The target is a META domain-containing protein from a Saprospiraceae bacterium, possibly just one domain of it.

Target sequence: MKNILFLAGILMLISCNTSKKAKNSNDMFLTGTKWTVIKIRESMATSTEAVRYIELSLPNKKGEGTISGNVGCNNFRGNYKSQKGTSNIQFTQLSSTKMTCQNIDQETTIMSFLEKVNSYEISGSILKLYAGGELLLTLEGVNITQ

The binder, an 81-residue minibinder, starts as: NDLELILQNPDLAYLLEQYGQQYERQRRREMARLAAEIAAAGDPEAAAREAAAEMAEFRRNFMRMMRHQMRLMLRELRRQQ

Structure prediction before any mutation:
């Protein structure tokens, strides 16, 4: 009896090594996806009153649209422009509400970083936003249902 | 039908084409990865069955995401009315 439980434990440990499947997930679409902020530079984002997220509207033919979301306790909006066939993107005219909350420094940093972004990369459910090769934000796409 | 309405809008038809090209690139990468795993497997027939199941899931996940995108496209068409 004890040998069966031990073997089941070993098999569960082997099954828990499923990182290959995560790497093989479909790349999510940049637009129309809710992207939750999980890292600011190399640091994990802290808990907030609201989920920190961004979402990009569907583009027009020129690759232009809107960005909106929440950076902690403040909502924000602005414009984006992307270039066809590239990972180049820029955000402009960013503005947010002005509530004071516990994580205001991270909100200010996220807003400042969004202004500097000039490129992105998507791998599975992970979105990375860069400025000149420097990683500024790591986000995860969540809950595409129905 | 909904697809015909979307295809009549040049901006949305272009976006659908881009999504299709993205899927083809990802599908080819996934097939190449799975072929390498089958070639390296101790039991190639079992690995091939698992690869077929993974590709079926890959297609289902894409269709789910695509259905969501088409819903957003139909919403955009109504907004333009």
């Amino acid at each position: 009896m004890k040998n069966i439980l031990f073997l089941a434990g070993i098999l569960m440990l082997i099954s828990c090594n499923t990182s290959k499947k995560a790497k093989n997930s479909n790349d999510m679409f940049l637009t129309g996806t809710k992207w939750t902020v999980i890292k600011i530079r190399e640091s994990m984002a802290t808990s907030t009153e609201a989920v920190r997220y961004i979402e990009l509207s569907l583009p027009n033919k020129k690759g232009e649209g809107t960005i909106s979301g929440n950076v902690g306790c403040n909502n924000f909006r602005g414009n984006y422009k992307s270039q066809k066939g590239t990972s180049n993107i820029q955000f402009t005219q960013l503005s947010s509400t002005k509530m004071t909350c516990q994580n205001i420094d991270q909100e200010t940093t996220i807003m400042s970083f969004l202004e500097k972004v000039n490129s992105y990369e998507i791998s599975g459910s992970i979105l990375k936003l860069y400025a000149g090769g420097e990683l500024l934000l790591t986000l995860e796409g969540v809950n595409i249902t129905q | 039908n909904d697809l015909e309405l979307i295809l009549q809008n040049p901006d949305l038809a272009y976006l659908l084409e881009q999504y299709g090209q993205q899927y083809e690139r990802q599908r080819r990468r996934e097939m190449a990865r799975l072929a390498a795993e089958i070639a390296a497997a101790g039991d190639p027939e079992a690995a091939a069955r698992e690869a077929a199941a993974e590709m079926a899931e890959f297609r289902r996940n894409f269709m789910r995401m695509m259905r969501h995108q088409m819903r957003l496209m139909l919403r955009e068409l109504r907004r333009q009315q």

The site is made of loops, chiefly target N24–G32 and L58–K61, along with K84 and the C-terminal tail. The binder meets it with helices 2 and 3. Nothing here is measured in a laboratory: the structures and all changes in binding are computed.

## Variant 1

Binder Q69 rests on target F29 and hydrogen-bonds to the T31 backbone, while binder R33 has no steady partner. What do R33K and Q69N do?

The variant comes out far behind the starting baseline in the prediction. The binder shifts, and N69 keeps target F29 but loses the hydrogen bond, probably because the shorter amide cannot reach.

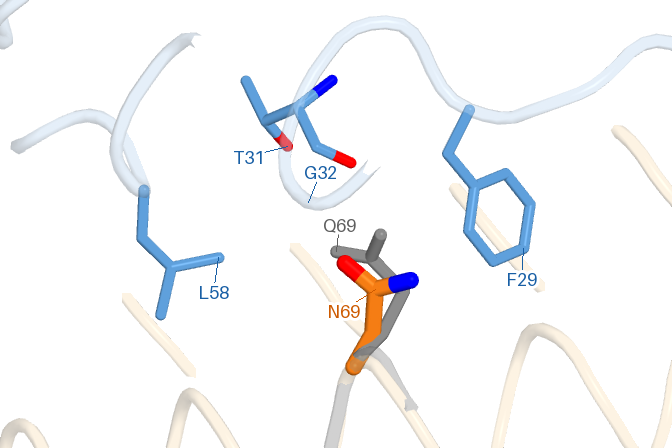
Q69N near target F29 and T31, old binder overlaid on the new pose, with the old side chain gray, the new orange and target residues blue. Throughout, dashed lines are the polar contacts of just the one model drawn; the description keeps to bonds found in a majority of the models.

## Variant 2

Binder H68 bonds to the target's G32 backbone and lies against I144, which binder R64 grazes. E30 has no regular contact. How do E30Q, R64K and H68F fare?

They are expected to hurt. K64 meets target T145 and F68 meets target I144 and Q146, but the hydrogen bond goes, as does packing elsewhere on target M28 and L58. Position 68 may prefer a polar group.

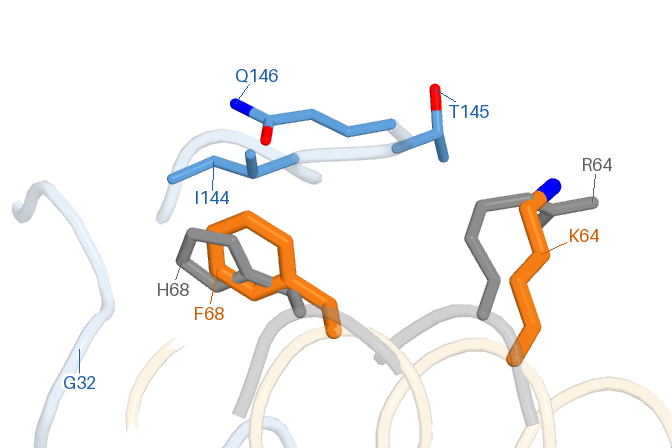
H68F and R64K beside target G32 and I144–Q146.

## Variant 3

What follows from D11T and F58E, given that D11 touches target N60 and bonds to the K61 backbone, and F58 lies against target N26?

A large predicted setback follows. T11 loses the hydrogen bond, E58 keeps only a backbone bond to target N26, and binder R29 loses its salt bridge to target D27. Either mutation could be responsible.

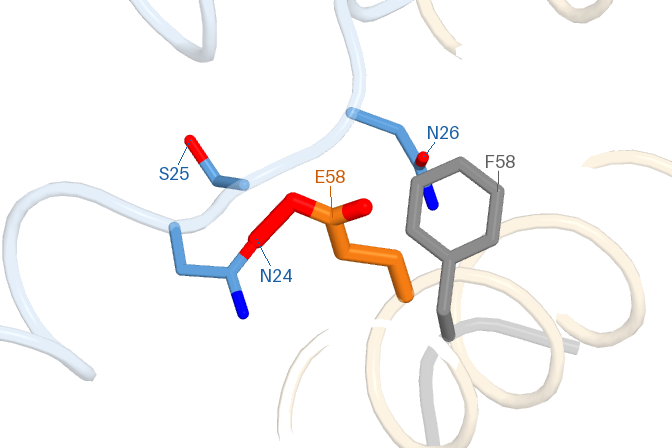
F58E beside target N24–N26.

## Variant 4

Binder Y14 touches target K84, L15 target L58 and P59, and Q22 target D27 and F29; N61 brushes target N26. What about Y14W, L15F, Q22M and N61L?

This variant falls far behind in the prediction. It cannot be placed reliably, so no contacts explain the result.

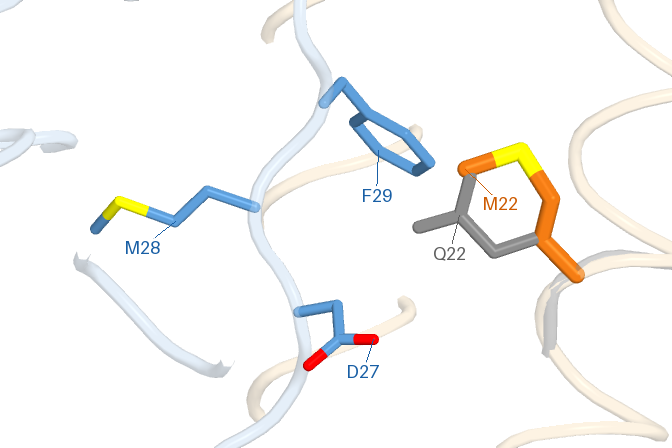
Q22M near target D27–F29, overlaid on the baseline pose.

## Variant 5

Binder M65 nestles against target N26, M28 and F29, Q69 engages target F29 and T31, and R59 lacks a partner. What is the effect of R59H, M65Q and Q69A?

They are expected to hurt badly. In a shifted pose, Q65 bonds to the backbone of target D27 and F29, while A69 loses the bond to target T31. New polar contacts apparently cannot repay the loss of methionine and a long side chain at 69.

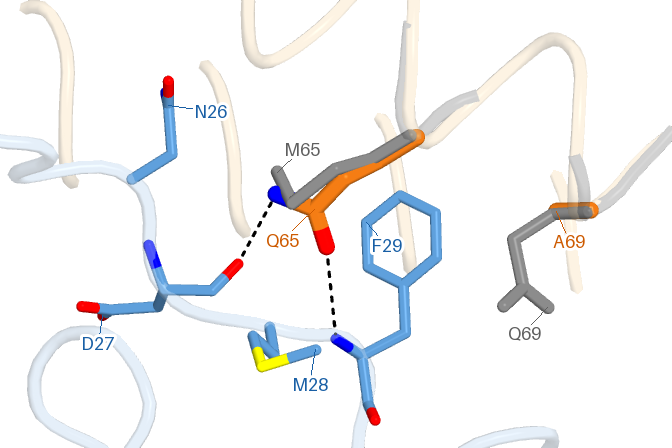
M65Q and Q69A near target N26–F29, old binder overlaid on the new pose.

## Variant 6

Binder D11 holds the target's N60–K61 loop, and R33 has no lasting contact. Where do D11Q and R33Y lead?

The pair comes out behind in the prediction. The binder moves, Q11 bonds to the backbone of target P59 instead of K61, Y33 skims target A22, and F58 loses its bond to target N26. Aspartate's length and charge may suit this lysine-bearing loop better.

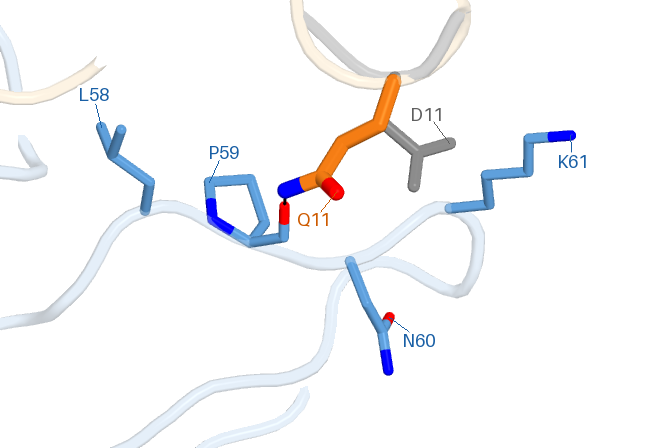
D11Q near target L58–K61, old binder overlaid on the new pose.

## Variant 7

Binder Y19 leans on target F29 and hydrogen-bonds to T31; binder R33 is unengaged. What happens with Y19H and R33G?

The prediction is about level, and the baseline stays. H19 keeps target F29 but loses T31, while a shift lets binder Q26 bond to the target's S25 backbone. Another aromatic ring may preserve the packing that matters.

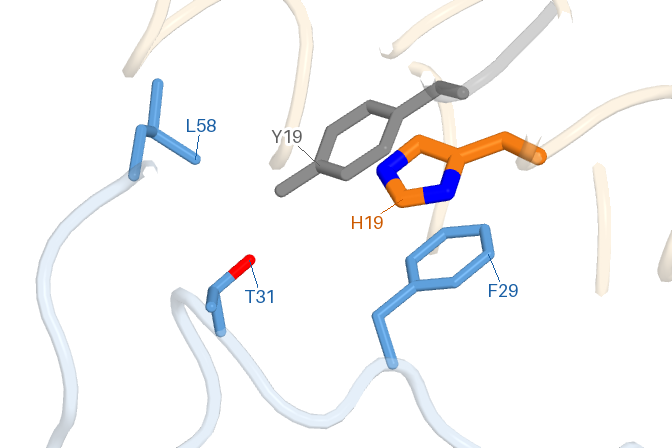
Y19H beside target F29, T31 and L58.

## Variant 8

Binder P10 only grazes target K61, and E54 has no steady partner. How do P10E and E54W compare with the baseline?

They come out ahead in the prediction, and both join the baseline. E10 forms a salt bridge with target K61, and W54 brushes target A22, K23 and S25. As the pose adjusts, binder Q22 and Q26 gain bonds to the backbone of target M28 and S25, respectively. Charge pairing is a plausible cause, though neither mutation is tested alone.

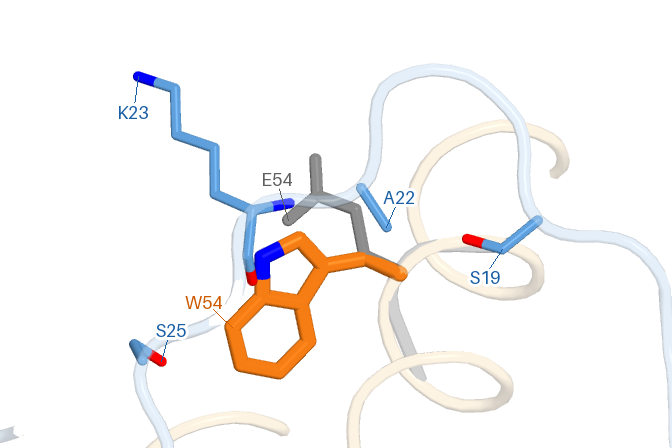
E54W near target A22, K23 and S25, old binder overlaid on the new pose.

## Variant 9

Binder L15 sits against target L58 and P59, while A13 and A53 lack stable contacts. What do A13S, L15H and A53T bring?

They are expected to hurt. H15 keeps both neighbors in a shifted pose and adds a hydrogen bond to target T31. The contacts show no obvious loss; perhaps this nonpolar patch disfavors a polar ring.

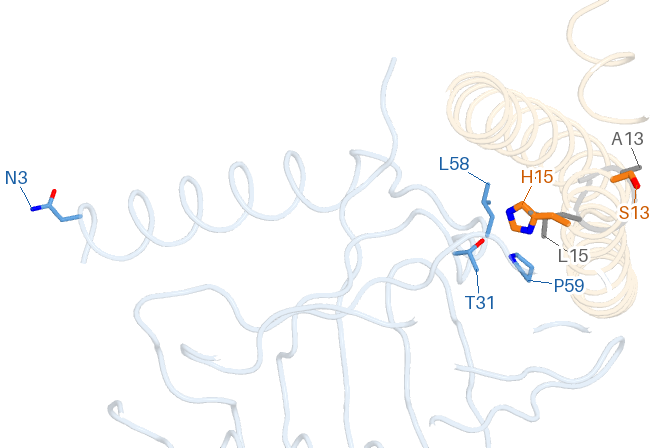
L15H and A13S with target T31, L58 and P59.

## Variant 10

Binder Y14 now rests on target K84 and H68 on target I144; E24 and R59 are unengaged. What comes of Y14D, E24K, R59E and H68N?

The set is expected to help, and all four carry forward. D14 makes a salt bridge with target K84, and N68 bonds to the target's I144 backbone. With a shift, binder Y19 gains a bond to the target's T31 backbone and E76 reaches target L58, while L15 leaves target L58 and Q22 leaves target F29. The new polar pairings probably outweigh the lost packing.

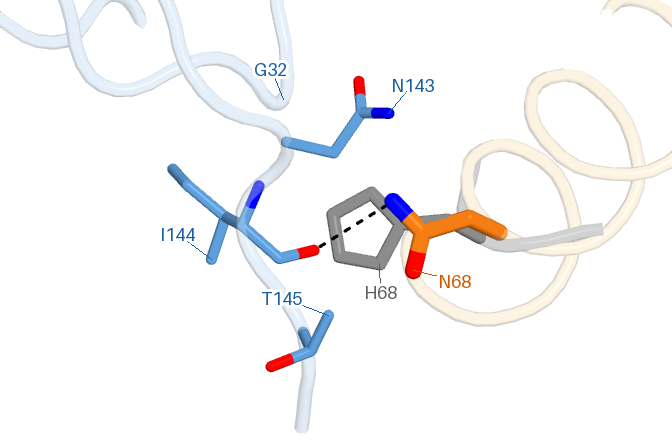
H68N near target G32 and N143–T145, old binder overlaid on the new pose.

## Variant 11

Binder R29 pairs with target D27, and M65 covers target N26, M28 and F29. How do R29N and M65K perform?

The prediction puts them far behind. The salt bridge disappears, K65 trades target M28 and F29 for a bond to the D27 backbone, and binder Q22 loses both its hydrogen bonds. Removing a charge pair and placing a charge by nonpolar residues could each be costly.

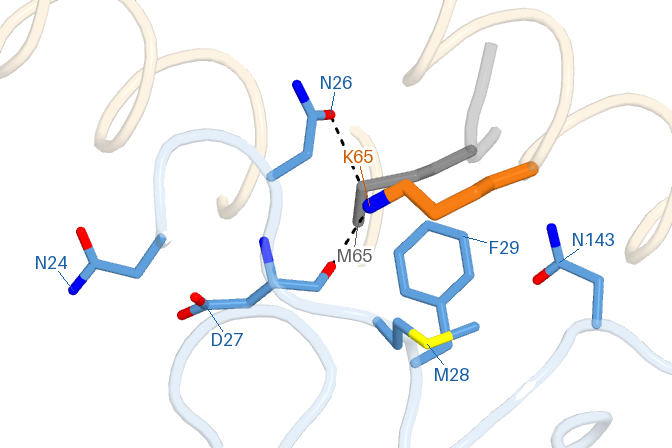
M65K beside target N26–F29.

## Variant 12

Binder Q22 bonds to the backbone of target D27 and M28, N68 to that of target I144, and R33 has no partner. What results from Q22E, R33H and N68K?

They are expected to hurt greatly, and no dependable pose emerges. One possibility is that glutamate, unable to donate hydrogen bonds and repelled by target D27, cannot replace glutamine.

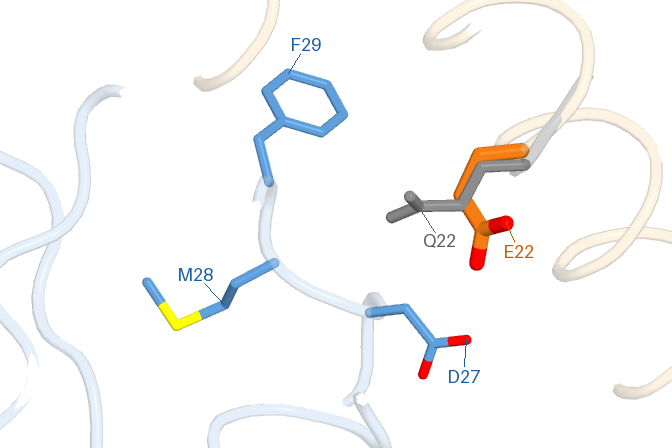
Q22E near target D27–F29, overlaid on the baseline pose.

## Variant 13

Binder E76 touches target L58, whereas E37 has no regular contact. What do E37K and E76D change?

The predicted result is essentially a tie, so neither is kept. D76 still reaches target L58 and K37 finds no partner, which may explain the indifference.

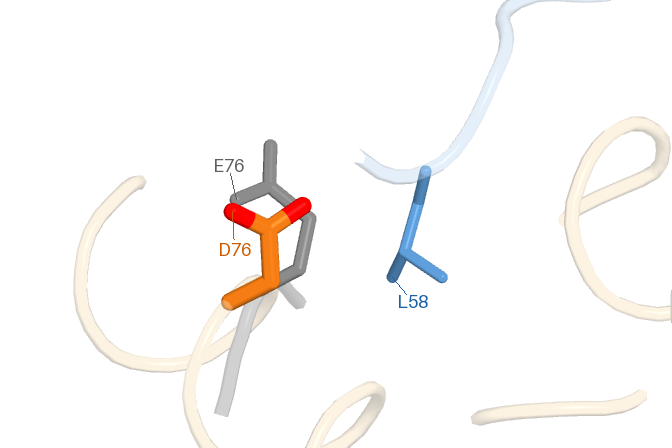
E76D beside target L58.

## Variant 14

Binder Y19 and F62 both touch target F29, with Y19 also bonding to target T31. L15 meets target P59, and E37 is unengaged. How do L15F, Y19M, E37R and F62L fare?

They land far behind in the prediction, without a trustworthy pose. Losing two aromatic rings around target F29 is a plausible cause, as is extra bulk at 15.

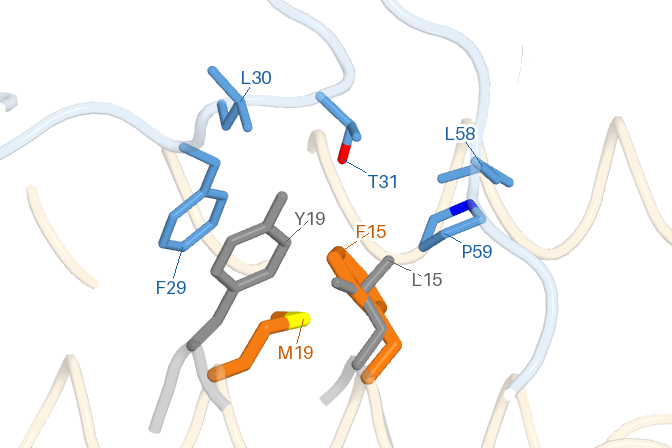
Y19M and L15F near target F29, T31 and P59, overlaid on the baseline pose.

## Variant 15

Binder N61 bonds to target N24 and N26, Q69 engages target F29 and T31, and L72 lies on target G32. What about N61H, Q69Y and L72T?

These are expected to hurt considerably. H61 keeps its bonds, but Y69 loses the target's T31 backbone and T72 merely skims target I144. Packing on target M28 and L58 also thins. A bulky ring at 69 may displace the helix, and threonine may be too small at 72.

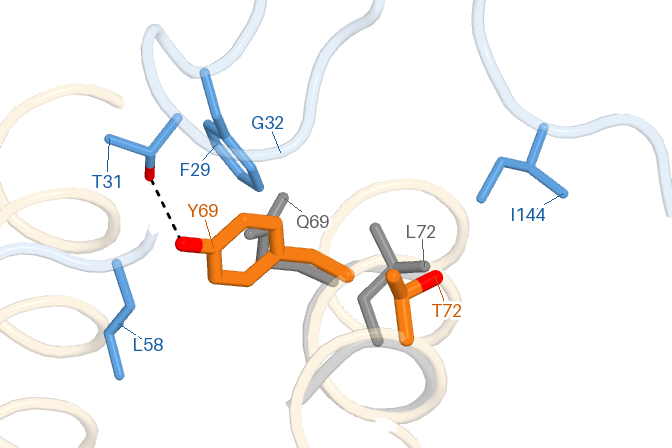
Q69Y and L72T near target F29, T31, G32 and I144, old binder overlaid on the new pose.

## Variant 16

Binder E10 pairs with target K61, while Y19 and Q69 each engage target F29 and T31. Where do E10F, Y19M and Q69K leave the design?

It comes out far behind in the prediction, its placement uncertain. Losing a salt bridge and a ring while adding charge beside target F29 could all contribute.

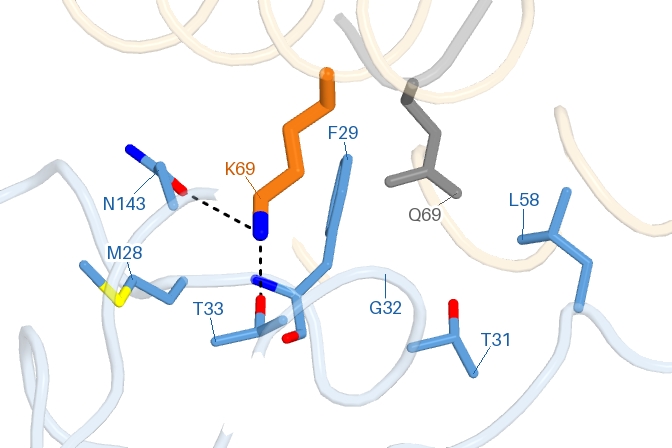
Q69K near target F29, T31 and G32.

## Variant 17

Binder L12 grazes target L58, G20 has no steady contact, and Q69 touches target F29 and bonds twice to T31. What follows from L12N, G20K and Q69M?

The variant comes out ahead in the prediction and becomes the baseline. M69 stays on target F29 without the hydrogen bonds; N12 and K20 gain no contacts. Binder Y19 adds a bond to the target's L30 backbone, and L72 reaches target L58. Position 69 may need a long, unbranched, neutral side chain more than hydrogen bonds, though Q69M is not isolated.

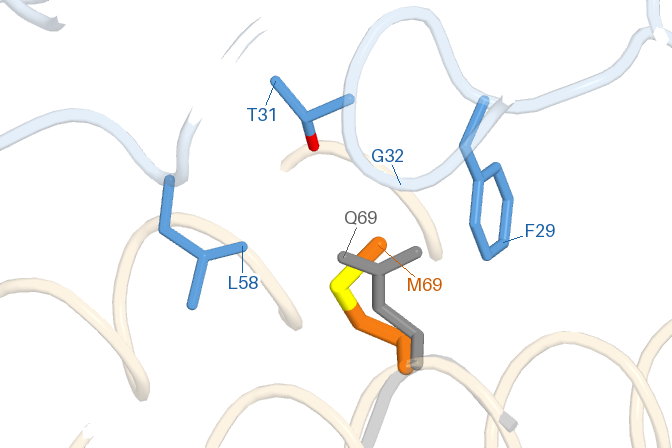
Q69M near target F29, T31 and L58, old binder overlaid on the new pose.

## Variant 18

Binder L15 touches target P59, R29 pairs with target D27, R64 brushes target N24 and N143, and R71 is unengaged. What do L15I, R29I, R64F and R71H do?

They are expected to hurt severely. Without a reliable pose the cause stays open, though removing the partner of target D27 is a reasonable suspect.

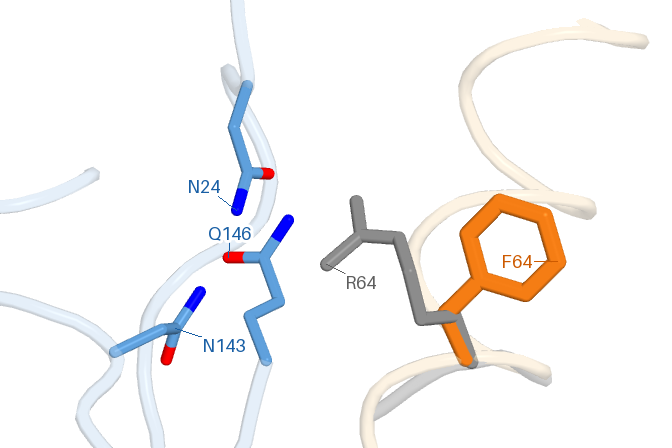
R64F near target N24, N143 and Q146, overlaid on the baseline pose.

## What the predictions favor

The best design is variant 17, far ahead of the start in the prediction and with a confidently modelled interface. It carries P10E, L12N, Y14D, G20K, E24K, E54W, R59E, H68N and Q69M.

Final sequence: NDLELILQNEDNADLLEQYKQQYKRQRRREMARLAAEIAAAGDPEAAAREAAAWMAEFERNFMRMMRNMMRLMLRELRRQQ

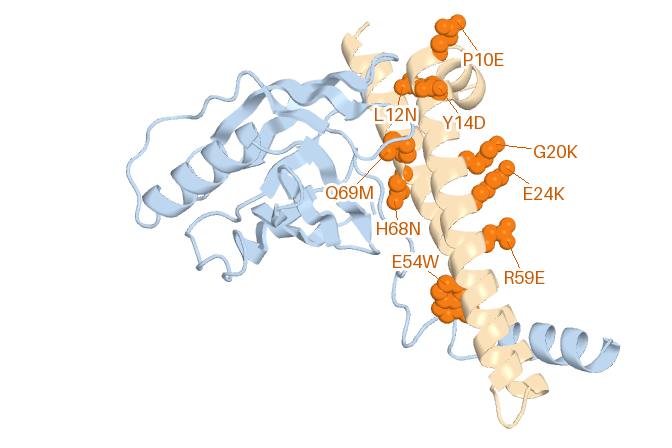
The final complex, target pale blue and binder pale orange, with side chains that differ from the start as orange spheres.

Because mutations always come in groups, preferences at single positions are inferences. The predictions favor surrounding target F29 with aromatic rings at binder 19 and 62 and methionines at 65, 66 and 69. Nearby, binder L15 covers target P59, and L72 and M73 cover target L58.

Around this nonpolar center they favor matched charges: acids at binder 10 and 14 for target K61 and K84, and arginine at 29 for target D27. Binder D11, Q22 and Q26 supply hydrogen bonds to the target's loop backbones, and a small neutral amide suits 68.

They disfavor polar or charged replacements at 65, short, aromatic or charged ones at 69, and changes that remove D11, L15, Q22, R29 or the ring at 19.